Scientist: The target is a MutS-like N-terminal domain-containing protein from a Phycisphaerales bacterium: MSNQVESVVDRLEALKREQGGAVLLFRLGDFYESFGTDALVVSQVCHVGRCSRPRVGWLAGIPYHRLDESVRRLQQAGYRVAVCQQETNEAGERVERWKSY

The starting nanobody is: QVQLQESGGGSVQAGGSLRLSCVASGSTSNIKMRDWYRQAPGKQRELVAGIIGFGLRNYGDFVKGRFTISRDNAKNTVYLQMDSLKPEDTAVYYCAALSRSEDGPYGEYWGHGTQVTVSS

In silico complex, binder last:
């Protein structure tokens, strides 16, 4: 295991490339959370609050029950959306699953 | 709404290892970030390691591969494995969390700290 770690920003950009440049939303508790520059877009387009923390930049979360409305707004503004969610697979393992909109 | 409690601190000789634990309790389902900070007397508090989202991790520059952050979500616990300890790692180590209530603002929460002392 390597303790040489990419910055959080670099890791988020890599994930964003893997999802075709989509705005990334992560299901964390009762929210779909966005980070960095995606958080600015989500805050502005979906009218949700945001905060700033040094090592991640911006955070903005969409309440879980407002996902469909929020994706619609993002798509109308010209963004693609990818959602990451942890699920339990058929073998009983916790895995991350991505869904594109 | 979130309470954090560190444990696992103590005294060790240079080159040794310690494992710190931070248990979160209360309203923990909406935690977005779990971090370790440290503060030596007369110095500013500095980031040691953090976990964001499902597992995005980062470390302070001074760590240089010696420390590893991990978590056990079932126990609401994060760990800091500290190897190859040096006297300059002597400090109080604090865990912190960033969380949010539904439709509320983000809030920061801190533990009370655990002392780590590394002797030469």
């Amino acid at each position: 295991m390597s303790n040489q770690v990419e910055s959080v920003v670099d890791r988020l950009e890599a994930l964003k490339r893997e999802q075709g440049g989509a705005v990334l939303l992560f299901r964390l508790g009762d929210f779909y959370e966005s980070f960095g520059t995606d958080a600015l877009v989500v805050s502005q387009v979906c009218h949700v609050g945001r905060c700033s923390r040094p090592r991640v930049g911006w955070l903005a979360g969409i309440p879980y029950h407002r996902l469909d409305e929020s994706v619609r707004r993002l798509q109308q503004a010209g963004y693609r959306v990818a959602v990451c969610q942890q699920e339990t697979n058929e073998a009983g393992e916790r895995v991350e699953r991505w869904k594109s909109y | 709404q979130v309470q954090l409690q560190e444990s696992g601190g103590g005294s060790v000789q240079a080159g040794g290892s310690l494992r710190l634990s931070c248990v979160a309790s209360g309203s923990t389902s909406n935690i977005k970030m779990r971090d370790w900070y440290r503060q030596a007397p007369g110095k500013q508090r500095e980031l040691v390691a953090g976990i964001i989202g499902f597992g995005l991790r980062n470390y302070g520059d001074f760590v240089k591969g010696r420390f590893t952050i991990s978590r056990d979500n079932a126990k609401n616990t994060v760990y800091l494995q500290m190897d190859s300890l040096k006297p300059e790692d002597t400090a109080v180590y604090y865990c912190a969390a960033l969380s949010r209530s539904e439709d509320g603002p983000y809030g920061e929460y801190w533990g009370h700290g655990t002392q780590v002392t590394v002797s030469s």

How does it sit?

Colleague: All structures and outcomes here are computed, with no experimental support. Numbering runs sequentially along each chain. The binder's CDR2 covers a hydrophobic patch including target V8, F26, L28 and F35. CDR1 and CDR3 reach target D30, F31 and E33, while binder D35 and E108 pair with target R55 and R53.

Scientist: What does F54W do in CDR2?

Colleague: It leaves the score about level and is not kept. Tryptophan retains target F26 and trades other packing, including L28, for L12 and F35, apparently an even exchange.

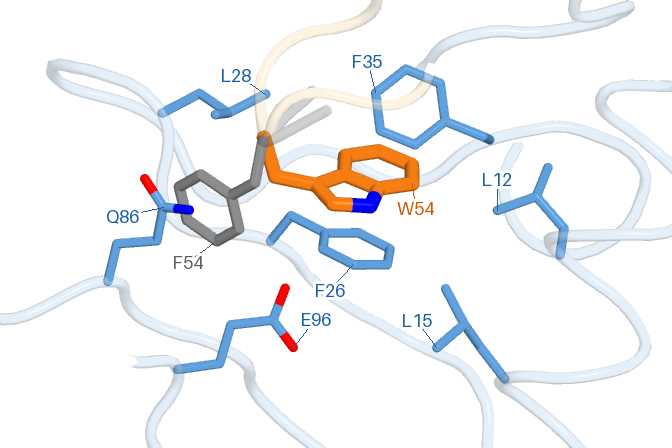
F54W near target L12, F26 and F35, with the old side chain gray, the new orange and target residues blue. Throughout, dashed lines are the polar contacts of just the one model drawn; the description keeps to bonds found in a majority of the models.

Scientist: And N58Y, in the same loop?

Colleague: The calculation favors it, making it the best design so far. Tyrosine gives up a hydrogen bond to target R55 but lies against V8, R55 and now V56. Its ring probably covers this partly hydrophobic surface better.

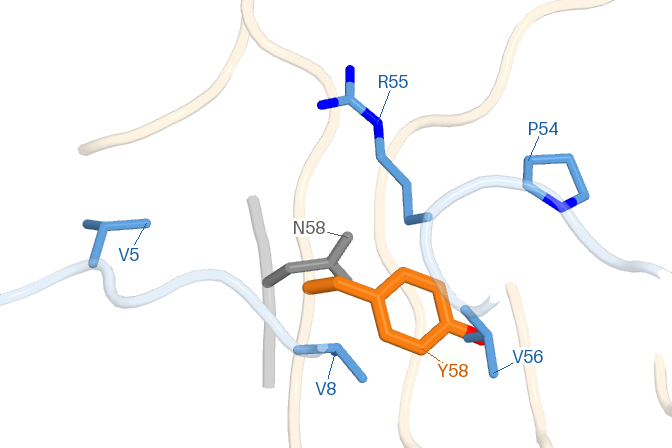
N58Y beside target V8, R55 and V56.

Scientist: What about adding I52M/F54R/Y106R/E108A, across CDR2 and CDR3?

Colleague: By the model, that candidate is far less likely to bind, and it cannot be placed reliably. Charge enters the hydrophobic patch, while the tyrosine bonded to target E33 and the acid paired with R53 disappear. Any of these could contribute.

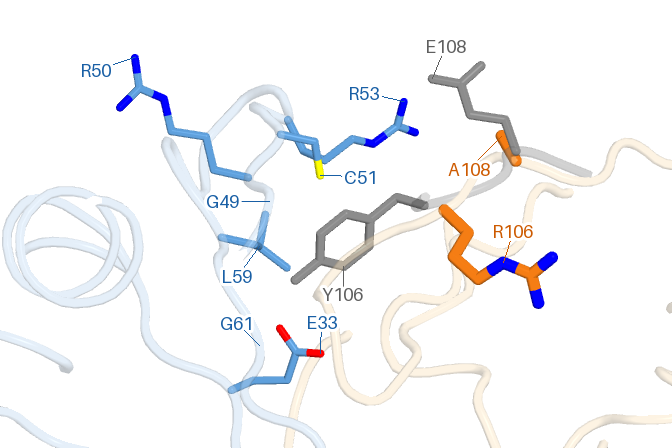
Y106R/E108A laid onto the earlier pose, near target E33, C51 and R53.

Scientist: How does N30S/L56P/R57K/E108M, spanning all three loops, fare?

Colleague: The calculation has no real preference, so it is set aside. Serine loses the hydrogen bonds to target D30, proline only grazes the target helix, and methionine replaces the R53 salt bridge with packing. The contacts don't explain why this is tolerated.

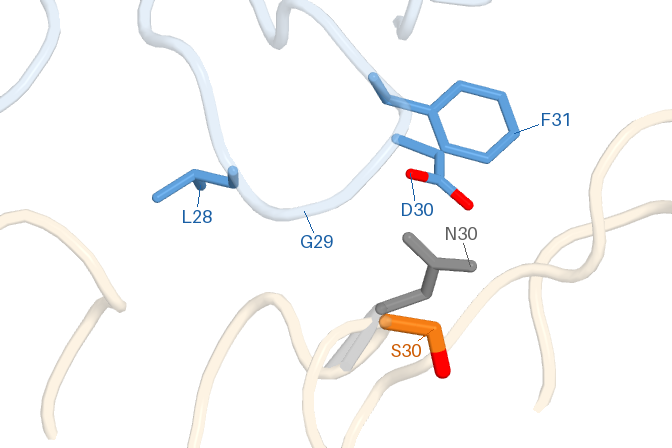
N30S near target D30 and F31.

Scientist: And N30R/D35E/Y58E/E108T?

Colleague: It is far inferior by the score. Binder residue 30 lets go of target D30, residue 58 loses its ring against V56, and residue 108 keeps only a hydrogen bond to R53. Binder E35 preserves a salt bridge to target R53. No single swap can be blamed.

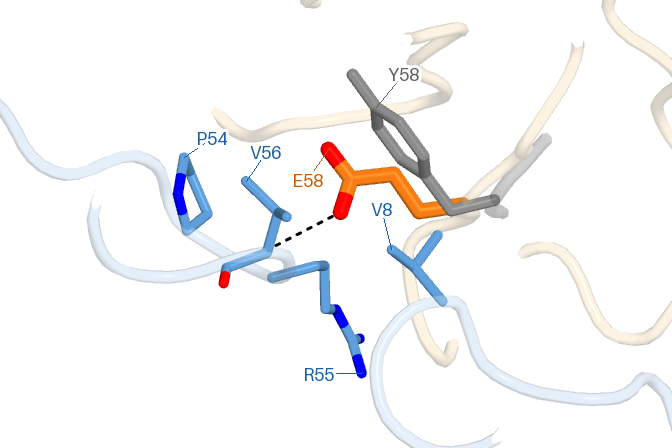
Y58E beside target V8, R55 and V56.

Scientist: What happens with I52L/F54M/R100I/Y106H?

Colleague: The calculation strongly disfavors it. In CDR3, histidine loses the tyrosine's hold on target E33, R50, C51 and L59, and neither new residue bonds to the G61 backbone. The CDR2 replacements also cover less surface, so the cost may be shared.

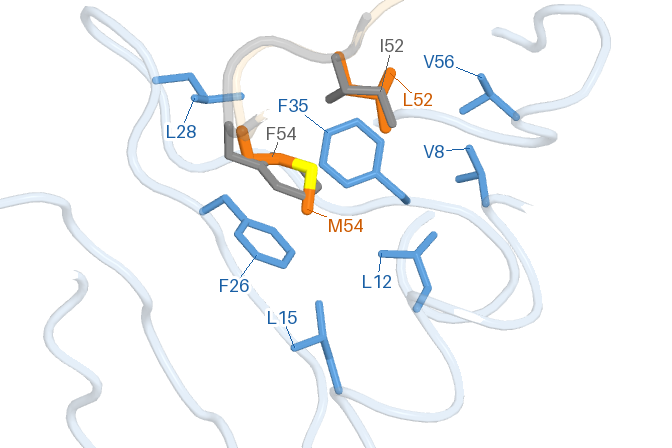
I52L/F54M near target F26, F35 and V56.

Scientist: And R100I alone?

Colleague: Binding becomes much less likely, by the model. Isoleucine still meets target F31 but cannot replace arginine's hydrogen bond to the G61 backbone, which suggests that bond helps anchor CDR3.

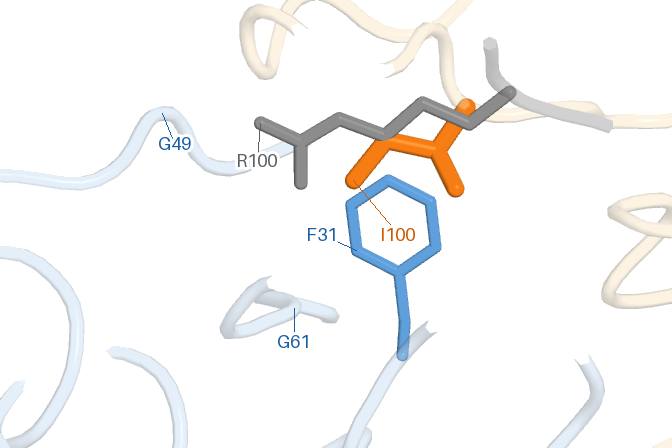
R100I beside target F31 and G61.

Scientist: What of N30T/K32H/G55E/Y59R, in CDR1 and CDR2?

Colleague: This candidate is heavily disfavored by the calculation. Threonine disengages from target D30. Histidine hydrogen-bonds to target E33 but lacks lysine's salt bridge there and its bond to the L28 backbone. The other swaps sit at the margin, so CDR1 is a plausible but unproven cause.

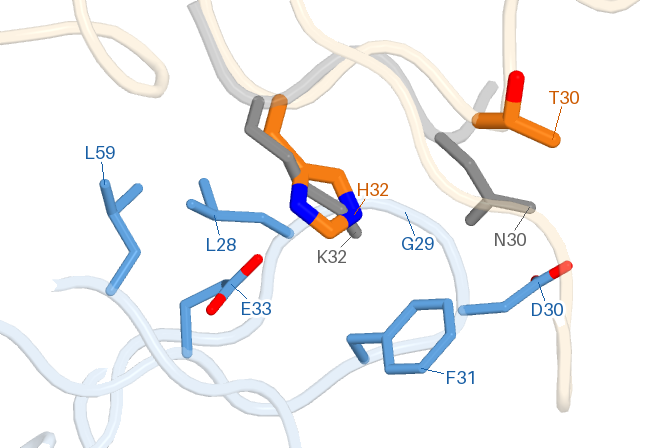
N30T/K32H near target L28, D30 and E33.

Scientist: Does R57T in CDR2 change anything?

Colleague: By the score it is a tie, and the N58Y design stays. Either side chain merely brushes target V8, so there is probably little to gain or lose.

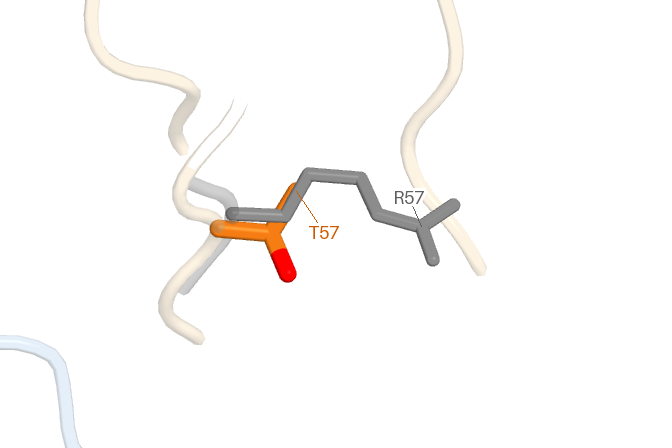
R57T, with no target residue close enough to draw.

Scientist: What about G53F, also in CDR2?

Colleague: The model finds it about as likely to bind, so it is not adopted. Glycine hardly reaches the target, whereas phenylalanine rests against its F26 and L28. The added contact brings no evident benefit here.

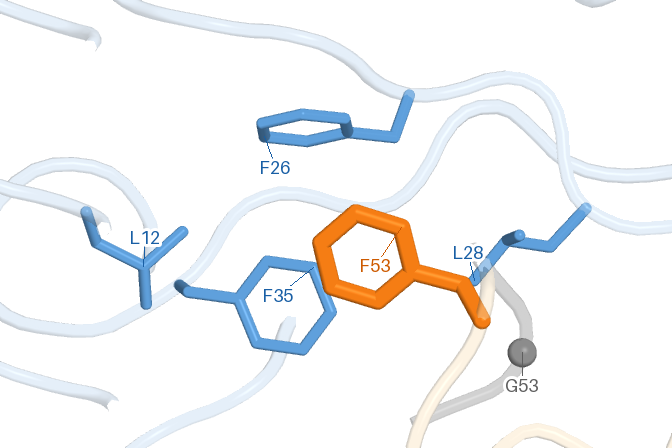
G53F near target F26, L28 and F35.

Scientist: And N30T by itself, in CDR1?

Colleague: That is far inferior by the score. Asparagine hydrogen-bonds to the side chain and backbone of target D30 and touches F31, while threonine holds neither residue. Yet the serine candidate loses these contacts without penalty, so threonine's branching may matter, or serine's accompanying swaps may compensate.

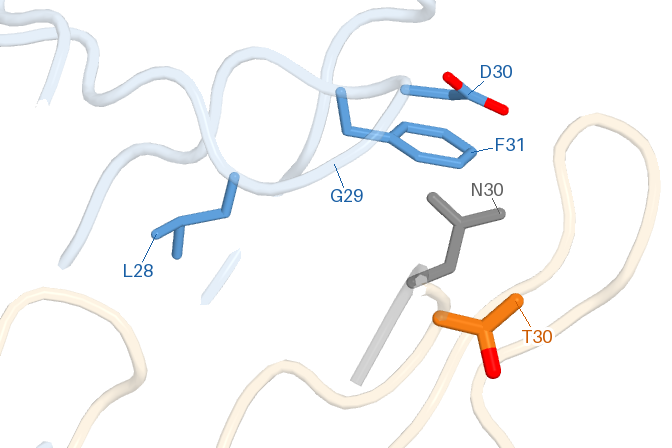
N30T beside target D30 and F31.

Scientist: How does N30P/Y58H/L98P/R100K do?

Colleague: The calculation disfavors it by a wide margin. The pose shifts, hydrogen bonds to target D30 and G61 vanish, and histidine misses V56. Even the unchanged binder K32 loses its salt bridge to target E33. The prolines may distort CDR1 and CDR3, though neither is tested alone.

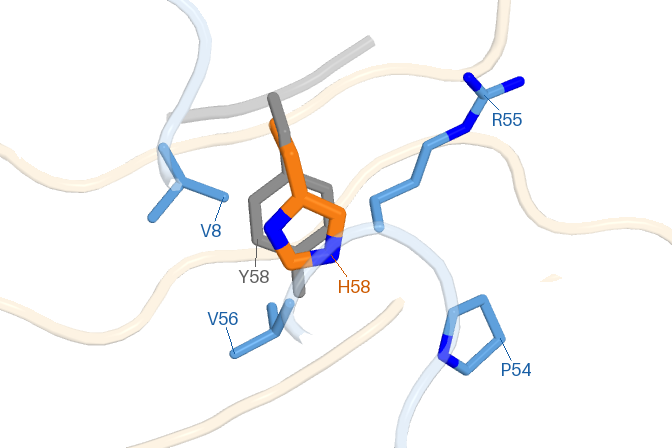
Y58H near target V8, R55 and V56.

Scientist: What does F54G do?

Colleague: It makes binding far less likely in the model. Without a side chain, this CDR2 position loses its packing against target F26, L28 and F35, presumably leaving the hydrophobic patch poorly covered.

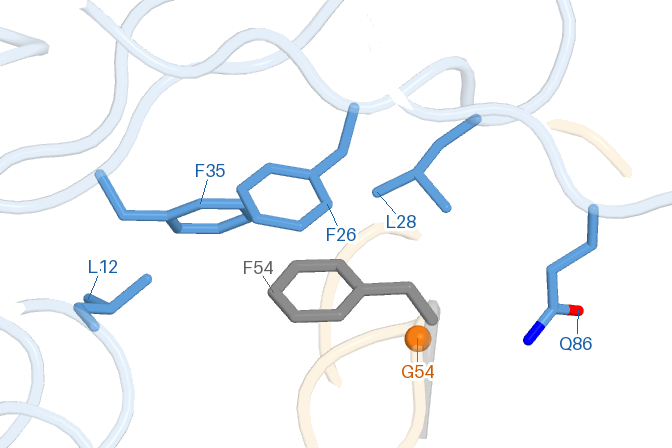
F54G near target F26, L28 and F35.

Scientist: And F54I?

Colleague: It is superior by the score and joins N58Y in the best design so far. Isoleucine keeps target F26, L28 and F35 while giving up Q86. A compact hydrophobic side chain may fit more comfortably, although the contacts alone don't explain the gain.

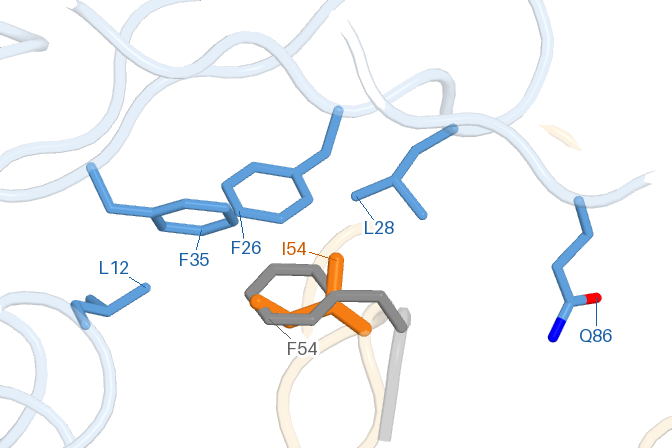
F54I near target F26, L28 and F35.

Scientist: On that background, what about N30D?

Colleague: The calculation is indifferent, and asparagine stays. Aspartate keeps the hydrogen bond to the target D30 backbone, and binder S29 gains a backbone bond to target G29. That may offset bringing a negative charge close to target D30.

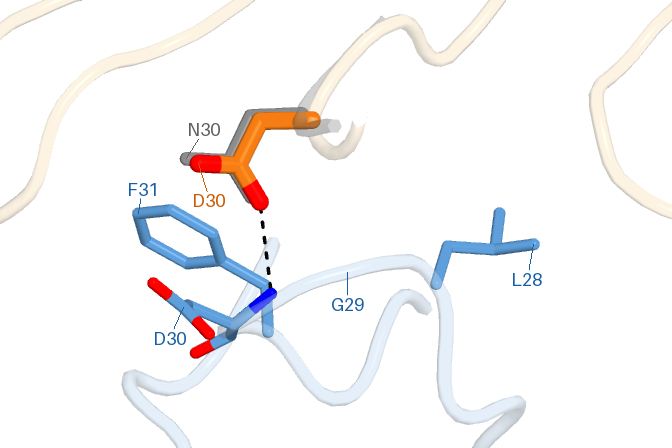
N30D beside target G29, D30 and F31.

Scientist: And M33I/G53F/R57T/E108D, across the three loops?

Colleague: The model rates it more likely to bind, and all four swaps are kept. Binder F53 now lies against target F26, L28, E33 and F35, taking over L28 and F35 from binder I54. Binder I33 retains target R53, V56 and L59, binder D108 preserves the salt bridge, and T57 remains peripheral. G53F changes the contacts most, but it is neutral alone beside F54, so the credit belongs to the combination.

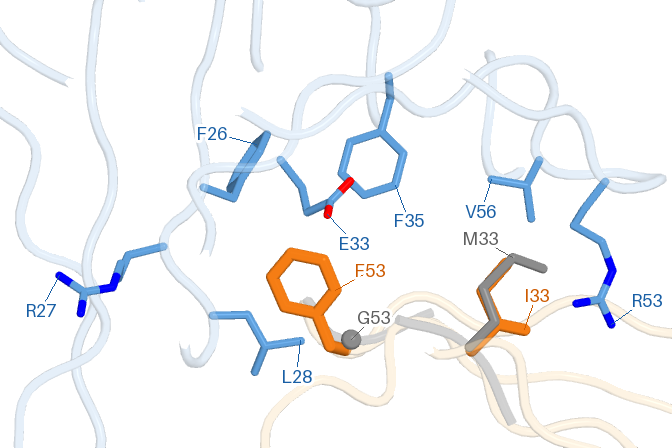
M33I/G53F near target F26, L28, F35, R53 and V56.

Scientist: Which design is best overall?

Colleague: The one carrying M33I/G53F/F54I/R57T/N58Y/E108D, which has a confidently predicted interface and is far superior to the start by the score: QVQLQESGGGSVQAGGSLRLSCVASGSTSNIKIRDWYRQAPGKQRELVAGIIFIGLTYYGDFVKGRFTISRDNAKNTVYLQMDSLKPEDTAVYYCAALSRSEDGPYGDYWGHGTQVTVSS

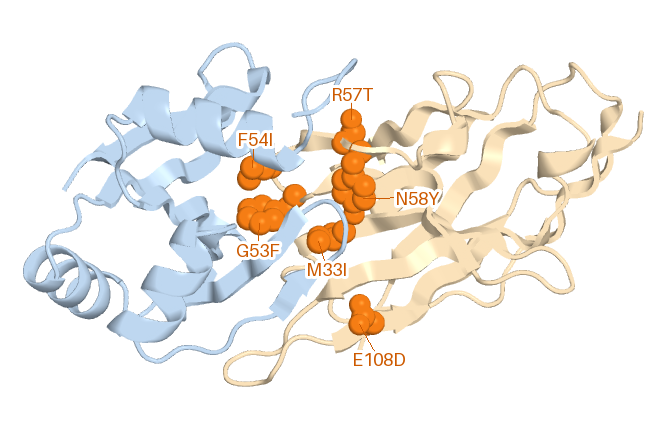
The final complex, with the target pale blue, the binder pale orange and side chains differing from the start as orange spheres.

Scientist: So what does this target want from a binder?

Colleague: The predictions favor hydrophobic CDR2 side chains, here I52, F53 and I54, over target F26, L28 and F35, with binder Y58 against target V8, R55 and V56. Around these they favor polar anchors: asparagine or aspartate at 30 for the target D30 backbone, and arginine at 100 for the target G61 backbone. The best design also keeps K32 and Y106 facing target E33, and acids at 35 and 108 facing target R53, though these positions are only varied in combinations. The calculations argue against glycine at 54, threonine at 30 and isoleucine at 100 and, less certainly, against charge in the hydrophobic patch or prolines at 30 and 98.